The target is a putative mannitol dehydrogenase from Gammaproteobacteria.

Target sequence: MLYGNIEQLTLLPYVNNLIKKLIIEAVKIAEDQPAGRYRLSFPESFLMISEGETHSSLNRKAELHKKYIDVQILLSGYEEIGYSNKIDTRIKELEHLPDDIMFPECVANEQFVTLNPGDFALFYPNQIHRPLCTRGKPTPVKKAIVKIPATAFSEFSSPC

Starting minibinder sequence: QEITKEEFEKKARERVKKNFPGVNPDSFVKALLKLFDETSKGKGKLTYDEFFNMLNSDKYIEILKKLMQAYVKARKAREAAAKQ

Predicted structure:
Amino acid sequence: MLYGNIEQLTLLPYVNNLIKKLIIEAVKIAEDQPAGRYRLSFPESFLMISEGETHSSLNRKAELHKKYIDVQILLSGYEEIGYSNKIDTRIKELEHLPDDIMFPECVANEQFVTLNPGDFALFYPNQIHRPLCTRGKPTPVKKAIVKIPATAFSEFSSPC
Amino acid sequence: QEITKEEFEKKARERVKKNFPGVNPDSFVKALLKLFDETSKGKGKLTYDEFFNMLNSDKYIEILKKLMQAYVKARKAREAAAKQ
């Protein structure tokens, strides 16, 4: 999991520039487009502009993806997202998920990150996360969700 | 620690075959090797830092974009043939 803010991308010098470019593109689209699904300039990448509501973590499903890096940007409201840095090896060995999503029942070592407007969290393939949580009252939120194909981040980045 | 042009070419061909099945690697590997030569100023090798910077460059991102476009096209063609 990576945590940042859309106005402070220069504080993340080790984040791949393709990710930063797609975050910037997505935010520009979200400034003047309604909720919906939009293509991004990188093939297979897309933006979902969504409106939802936060609830207690007890009433939210945890999820994971295998095909996409998942960048969740809060545009308005307040959100807490559960996540785990523990990858279940049984899930890692699965080749495909229907609709690129799975809902694990249990989350080992779950931690929470807080998002204010402009904040984002990035989740890797196989990383369990629980979006749309709150410890307070259910609250409306607007989100930009950026999906980036994981195949764009080949093993070229490791010279060893 | 360094990577040579020969090591880079070998890894590039393997990764295209593995991650982009159905795509002919030749033109993309050629473009990647040209970028390697430009980055290394013809020295035939890059330091780890230079290699990392190359992979974050706009030129690399454009090559990667074209490779992904070719992959999507090849996959759609296979899917269309399978529906017949």

All structures and binding effects described here come from computation rather than measurement.

## Step 1: Phe52 to Leu

Mutating the binder's Phe52 to Leu lowers predicted affinity relative to the starting design, which remains the baseline. The original ring, on helix 3, only grazes target Tyr14, and the variant cannot be placed reliably on the target. So faint a contact does little to explain the loss.

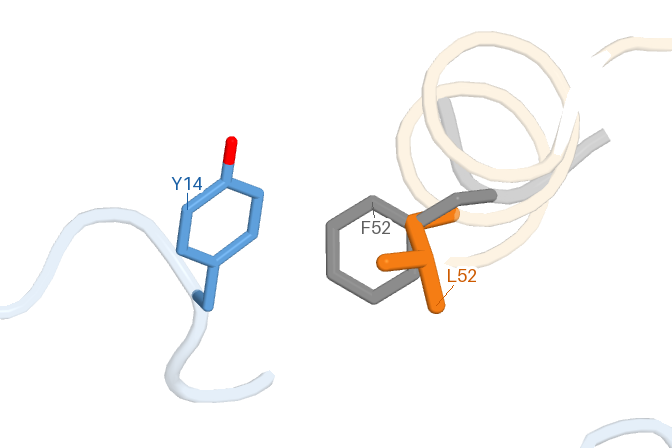
Phe52 to Leu near target Tyr14, with the old side chain in gray, the new one in orange and target residues in blue. Here and below, any dashes link polar atoms that lie close in one sampled model; the text counts only contacts that most of the models share.

## Step 2: Lys65 to Thr

Lys65 to Thr, on binder helix 4, underperforms in silico and is dropped. The lysine rests against target Phe42 and Pro43, probably through the hydrocarbon part of its side chain. No dependable binding mode emerges for the variant, and the short, branched threonine may be unable to reach this patch.

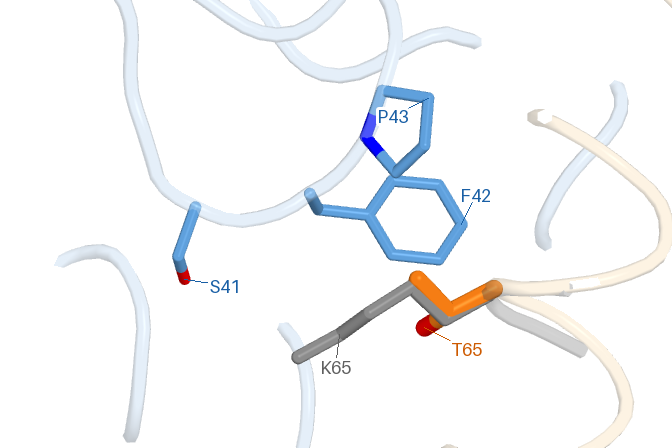
Lys65 to Thr beside target Ser41, Phe42 and Pro43, with the variant overlaid on the baseline pose.

## Step 3: Lys65 to Leu

Placing Leu at binder position 65 is predicted to diminish binding sharply, so Lys stays. Leucine might seem a good partner for target Phe42 and Pro43, yet the variant's position on the target is uncertain. Hydrophobicity alone appears insufficient here, and lysine's length or charged tip may matter.

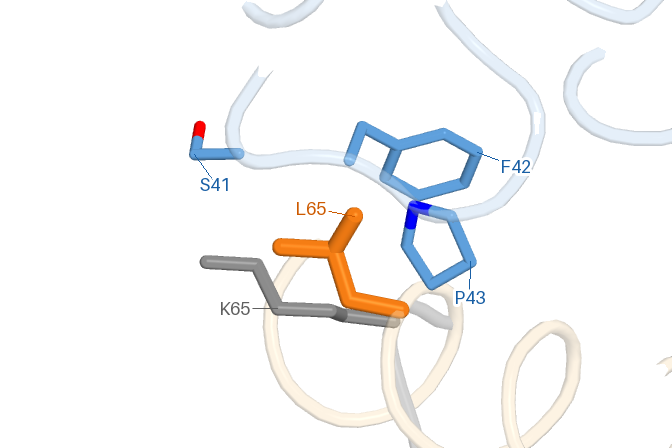
Lys65 to Leu, superimposed on the baseline pose, with target Ser41, Phe42 and Pro43.

## Step 4: Arg15 to Trp and Asn56 to Gln

With Arg15 changed to Trp and Asn56 to Gln, predicted affinity is much lower, and neither is kept. In the baseline, Arg15 on helix 1 lies against target Phe156, while Asn56 on helix 3 hydrogen-bonds with target Asn17, using backbone atoms on both sides. The variant has no reliable pose. A bulky indole could crowd the first site, or a longer amide could misalign the second.

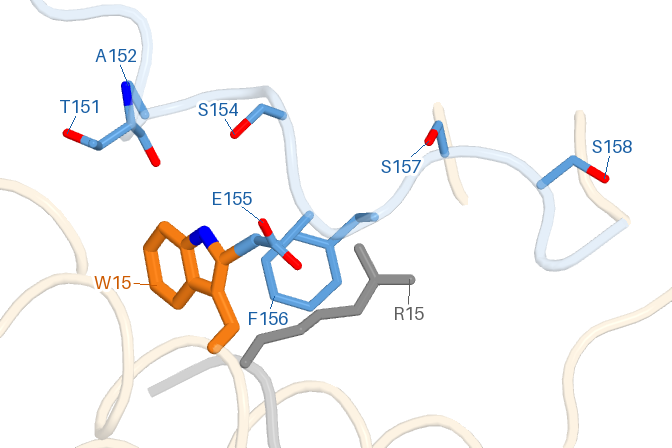
Arg15 to Trp near target Thr151, Ala152 and Ser154 through Ser158.

## Step 5: Arg15 to Tyr, Thr39 to Ser and Tyr48 to Phe

Together, Arg15 to Tyr, Thr39 to Ser and Tyr48 to Phe are predicted to destabilize the complex strongly, and the baseline stands. Binder Arg15 and Tyr48 contact target Phe156 and Pro159, respectively, whereas Thr39 has no consistent partner. The variant is not placed with confidence. Losing Arg15 is a feature shared with step 4, though neither step isolates it.

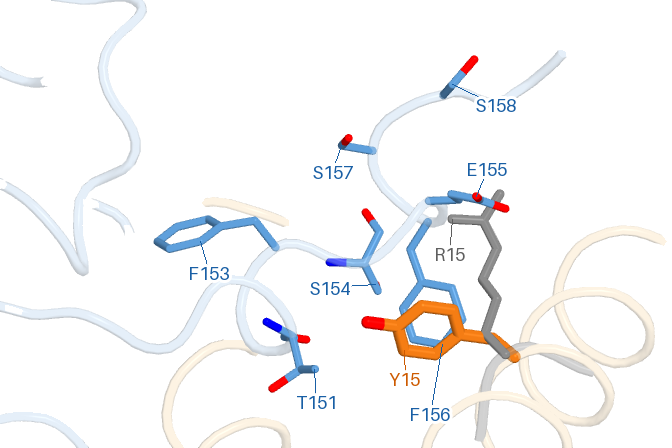
Arg15 to Tyr, overlaid on the baseline pose, near target Thr151 and Phe153 through Ser158.

## Step 6: Lys11 to Val and Lys65 to Leu

The pairing of Lys11 to Val with Lys65 to Leu underperforms in silico and is discarded. Binder Lys11, on helix 1, only brushes target Phe156, Ser158 and Pro159, while Lys65 covers target Phe42 and Pro43. The decline is milder than with Leu65 alone, but neither variant has a trustworthy pose, so contacts cannot explain the difference.

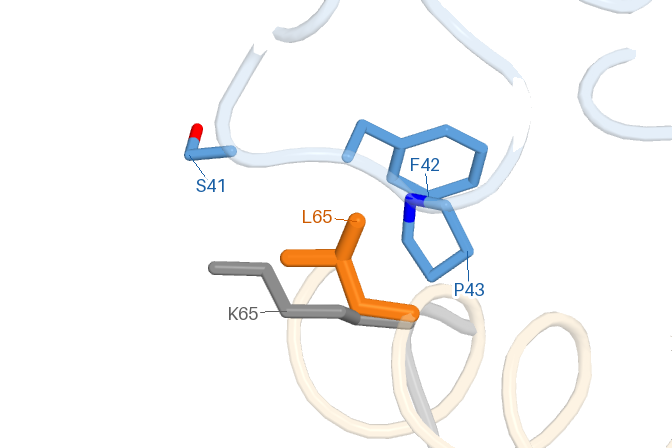
Lys65 to Leu next to target Ser41, Phe42 and Pro43, with the variant set on the baseline pose.

## Step 7: Leu55 to Glu

Leu55 to Glu, on binder helix 3, is predicted to boost binding and enters the baseline. Leucine lies against target Phe156 and Ser157, whereas glutamate hydrogen-bonds to target Ser154. A carboxylate is a good acceptor for a serine hydroxyl and may help anchor this loop.

Other contacts shift too. Binder Ile3, Asn19 and Asn56 gain packing against target Phe156, Thr151 and Asn16, respectively. Binder Tyr60 loses its packing on target Phe156, as does Met68 on target Thr151.

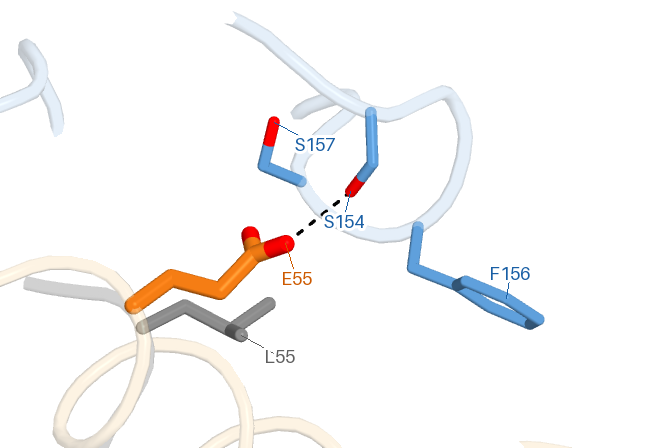
Leu55 to Glu with target Ser154, Phe156 and Ser157.

## Step 8: Phe51 to Val and Leu64 to Phe

Predicted affinity is far lower when Phe51 becomes Val and Leu64 becomes Phe, so both are rejected. Phe51, on helix 3, contacts target Phe156, and Leu64, on helix 4, sits against target Phe42 and Ala152. No convincing pose is found for the variant. Valine may leave a gap, or the rigid ring at position 64 may fit poorly.

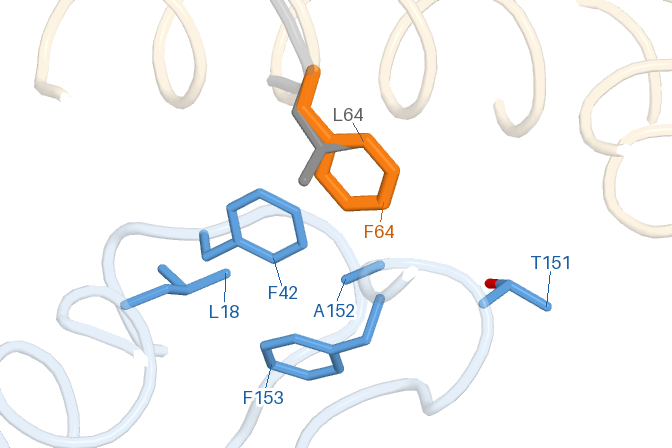
Leu64 to Phe, superimposed on the baseline pose, among target Leu18, Phe42 and Thr151 through Phe153.

## Step 9: Arg15 to Gln

On its own, Arg15 to Gln is predicted to diminish binding severely, and Arg is retained. In the current baseline, the arginine hydrogen-bonds to the backbone of target Thr151 and Ala152 and leans on target Ser154. The variant's placement is unresolved. Glutamine is shorter and neutral, and probably cannot match the way a guanidinium group engages neighboring backbone carbonyls.

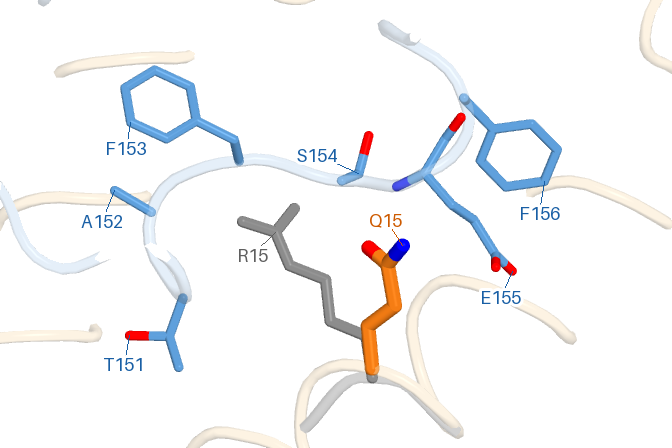
Arg15 to Gln, overlaid on the baseline pose, beside target Thr151 through Phe156.

## Step 10: Glu7 to Ile, Arg15 to Phe and Lys65 to Gln

The variant carrying Glu7 to Ile, Arg15 to Phe and Lys65 to Gln underperforms badly in silico and is set aside. It adopts a different pose, in which Gln65 hydrogen-bonds to the backbone of target Ile6 and Glu7, while binder Ile7 and Phe15 have no lasting contacts. Binder Glu7 previously only skimmed target Phe156. Losing Arg15's hydrogen bonds and Lys65's packing is therefore the likelier cause, consistent with their single mutations.

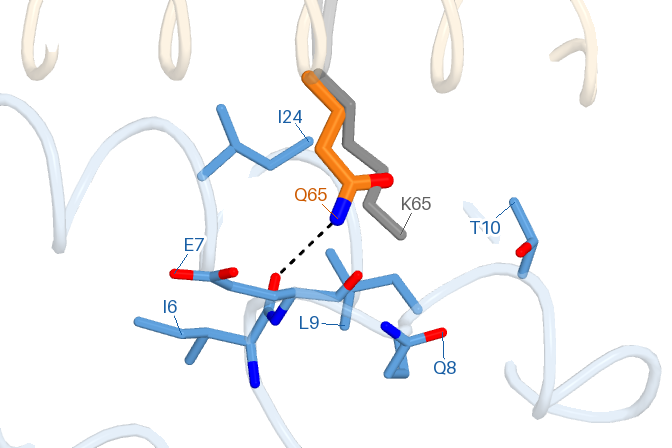
Lys65 to Gln near target Ile6 through Thr10 and Ile24, with the baseline binder overlaid on the new pose.

## Step 11: Leu64 to Gln and Met68 to Ile

Combining Leu64 to Gln with Met68 to Ile is predicted to destabilize the complex greatly, leaving the baseline unchanged. On helix 4, Leu64 meets target Phe42 and Ala152, and Met68 spreads across target Phe42, Pro43, Glu44 and Pro149. The variant lacks a well-defined pose. A polar amide may suit this largely nonpolar surface poorly, and isoleucine may lack methionine's reach.

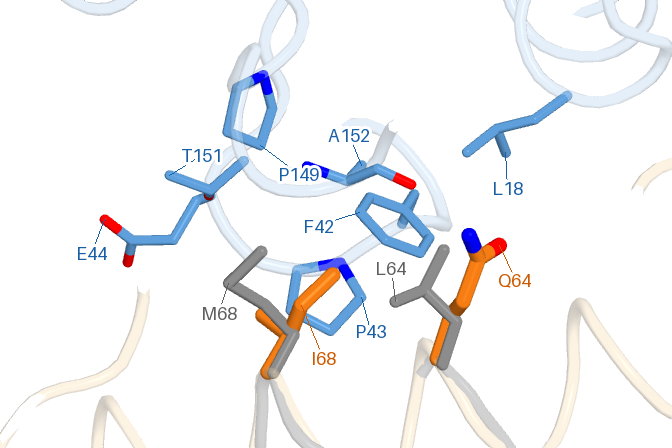
Leu64 to Gln and Met68 to Ile, superimposed on the baseline pose, near target Leu18, Phe42, Pro43, Pro149 and Ala152.

## Step 12: Phe52 to Leu and Leu64 to Met

Predicted affinity is higher with Phe52 to Leu and Leu64 to Met, and both join the baseline. Position 52 trades packing on target Tyr14 for target Ser157. Met64 keeps leucine's partners, target Phe42 and Ala152, and its flexible chain may fit them more comfortably. The backbone of binder Glu55 gains a hydrogen bond to target Asn16, while binder Asn56 stops packing there.

Leu52 alone underperformed in step 1, but that baseline lacked Glu55, so the gain cannot be assigned to Met64 alone.

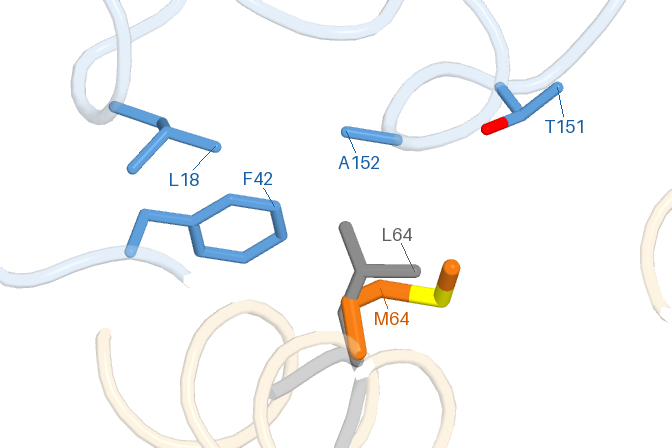
Leu64 to Met among target Leu18, Phe42, Thr151 and Ala152.

## Step 13: Ile3 to Leu, Phe8 to Gly and Phe51 to Trp

Ile3 to Leu, Phe8 to Gly and Phe51 to Trp jointly outperform the baseline in silico and are carried forward. Ile3, on the binder's first strand, has no persistent contact in the preceding design, but Leu3 reaches target Phe156. Trp51 keeps its position's contact with the same ring while offering a broader aromatic face. Position 8, on helix 1, has no regular target partner before or after.

Binder Tyr48 also gains packing on target Phe156, and binder Ile61 on target Lys21. Fuller burial of Phe156 plausibly explains the gain, although no mutation is tested separately.

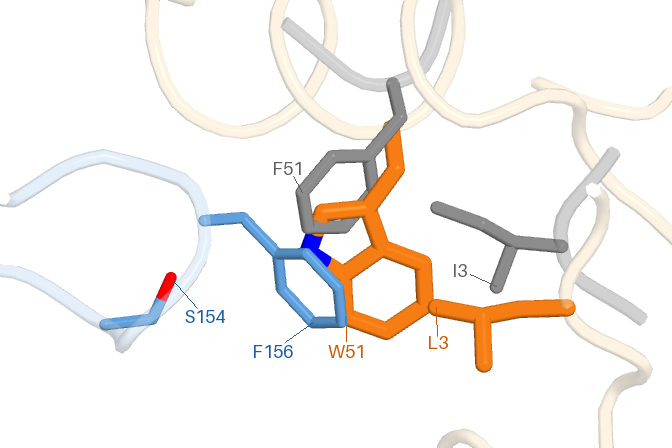
Phe51 to Trp and Ile3 to Leu with target Ser154 and Phe156.

## Step 14: Lys11 to Val, Asn56 to His and Met64 to Tyr

Changing Lys11 to Val, Asn56 to His and Met64 to Tyr gives much lower predicted affinity, and none is adopted. Binder Lys11 now forms a salt bridge with target Glu155 and lies against target Phe156. Asn56 hydrogen-bonds with target Asn17, and Met64 contacts target Phe42 and Ala152. The variant cannot be positioned reliably. Valine cannot form the salt bridge, and either new ring could disturb its site.

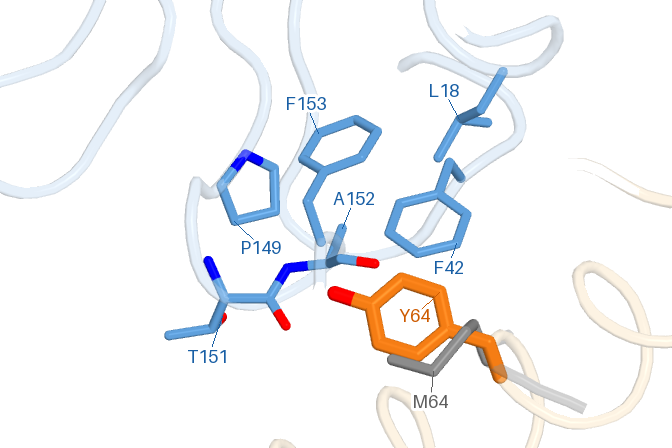
Met64 to Tyr, overlaid on the baseline pose, near target Leu18, Phe42, Pro149 and Thr151 through Phe153.

## Step 15: Lys11 to Arg, Phe20 to Trp and Tyr60 to Glu

Lys11 to Arg, Phe20 to Trp and Tyr60 to Glu are together predicted to diminish binding substantially, and the baseline holds. Arginine preserves the charge that pairs with target Glu155. Phe20, in a binder loop, rests on target Thr151, where tryptophan may be too large. Tyr60, on helix 4, scarcely meets target Ser154 but could support the binder's fold. Without a credible pose for the variant, the cause remains open.

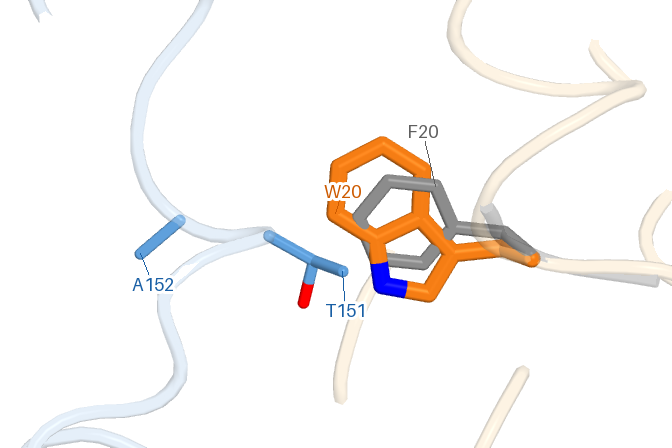
Phe20 to Trp beside target Thr151 and Ala152, with the variant set on the baseline pose.

## Step 16: Glu55 to Asp

Shortening binder Glu55 to Asp lowers predicted affinity, so Glu is kept. Glutamate now hydrogen-bonds to target Ser154 and Ser157 and, through its backbone, to target Asn16. Aspartate makes only glancing contact with Asn16 and Ser154, although binder Arg15 gains a hydrogen bond to the backbone of target Phe153. The same charge appears insufficient without the reach.

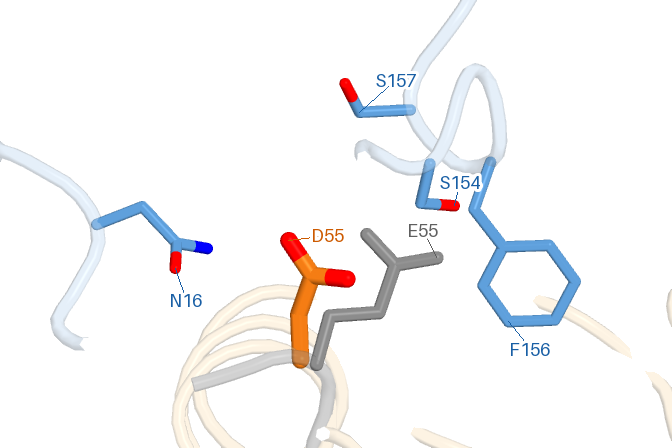
Glu55 to Asp near target Asn16, Ser154, Phe156 and Ser157.

## Step 17: Glu55 to Gln

Glu55 to Gln underperforms in silico and is not retained. Glutamine preserves the hydrogen bonds to target Asn16 and Ser154 but loses the one to target Ser157. Binder Arg15 again bonds to the backbone of target Phe153, while binder Leu3, Tyr48 and Trp51 all lose their packing on target Phe156. A neutral amide of similar length seems less able to hold this loop in place.

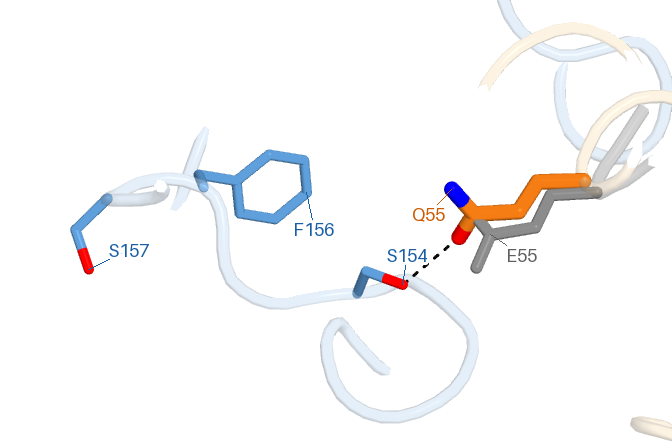
Glu55 to Gln beside target Ser154, Phe156 and Ser157.

## Step 18: Glu55 to Phe

Replacing Glu55 with Phe is predicted to destabilize the complex markedly, and the baseline is unchanged. The backbone hydrogen bond to target Asn16 survives, and the ring lies against target Phe156, but both serine hydrogen bonds disappear. Binder Trp51 gains contact with target Ser158, while binder Tyr48 loses target Phe156. As with the original leucine, nonpolar packing seems a poor substitute for a well-placed carboxylate.

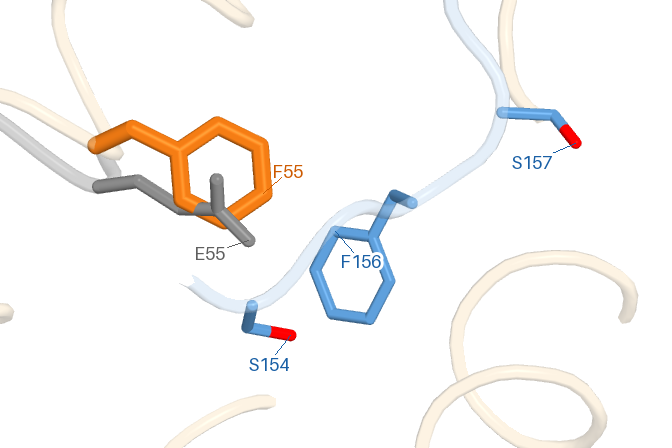
Glu55 to Phe with target Ser154, Phe156 and Ser157.

## What the predictions favor

The best design comes from step 13 and carries Ile3 to Leu, Phe8 to Gly, Phe51 to Trp, Phe52 to Leu, Leu55 to Glu and Leu64 to Met. Its predicted affinity is much higher than that of the starting design, and its interface is modelled with confidence.

Final sequence: QELTKEEGEKKARERVKKNFPGVNPDSFVKALLKLFDETSKGKGKLTYDEWLNMENSDKYIEIMKKLMQAYVKARKAREAAAKQ

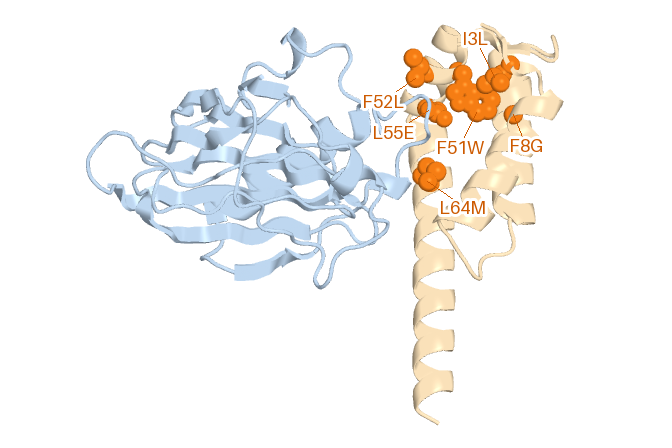
The final complex, with the target in pale blue, the binder in pale orange and side chains that differ from the start as orange spheres.

Along the target's C-terminal loop, the predictions favor polar anchors beside a hydrophobic cluster. Binder position 55 is best served by glutamate, which has the length and charge to engage target Ser154 and Ser157. Arg15 binds the backbone of target Thr151 and Ala152, and Lys11 pairs with target Glu155. Binder Leu3, Tyr48, Trp51 and Leu52 surround target Phe156, while Asn19 and Phe20 cover target Thr151.

Around target Phe42 and Pro43, long, flexible side chains appear preferred, as supplied by binder Met64, Lys65 and Met68. Binder Asn56 hydrogen-bonds with target Asn17, and Ile61 packs beside it. Binder Asp58 and Arg75 form salt bridges with target Lys21 and Glu44, although Arg75 also lies near the like charge of target Lys67. Asp58, Ile61 and Arg75 are never mutated, so their importance is inferred from contacts alone.

The predictions argue most directly against replacing Arg15, putting Thr or Leu at position 65, and making position 55 shorter, neutral or hydrophobic. They also disfavor aromatic or polar residues at position 64, a small residue at 51 and changes to Asn56, though that evidence comes only from combined mutations.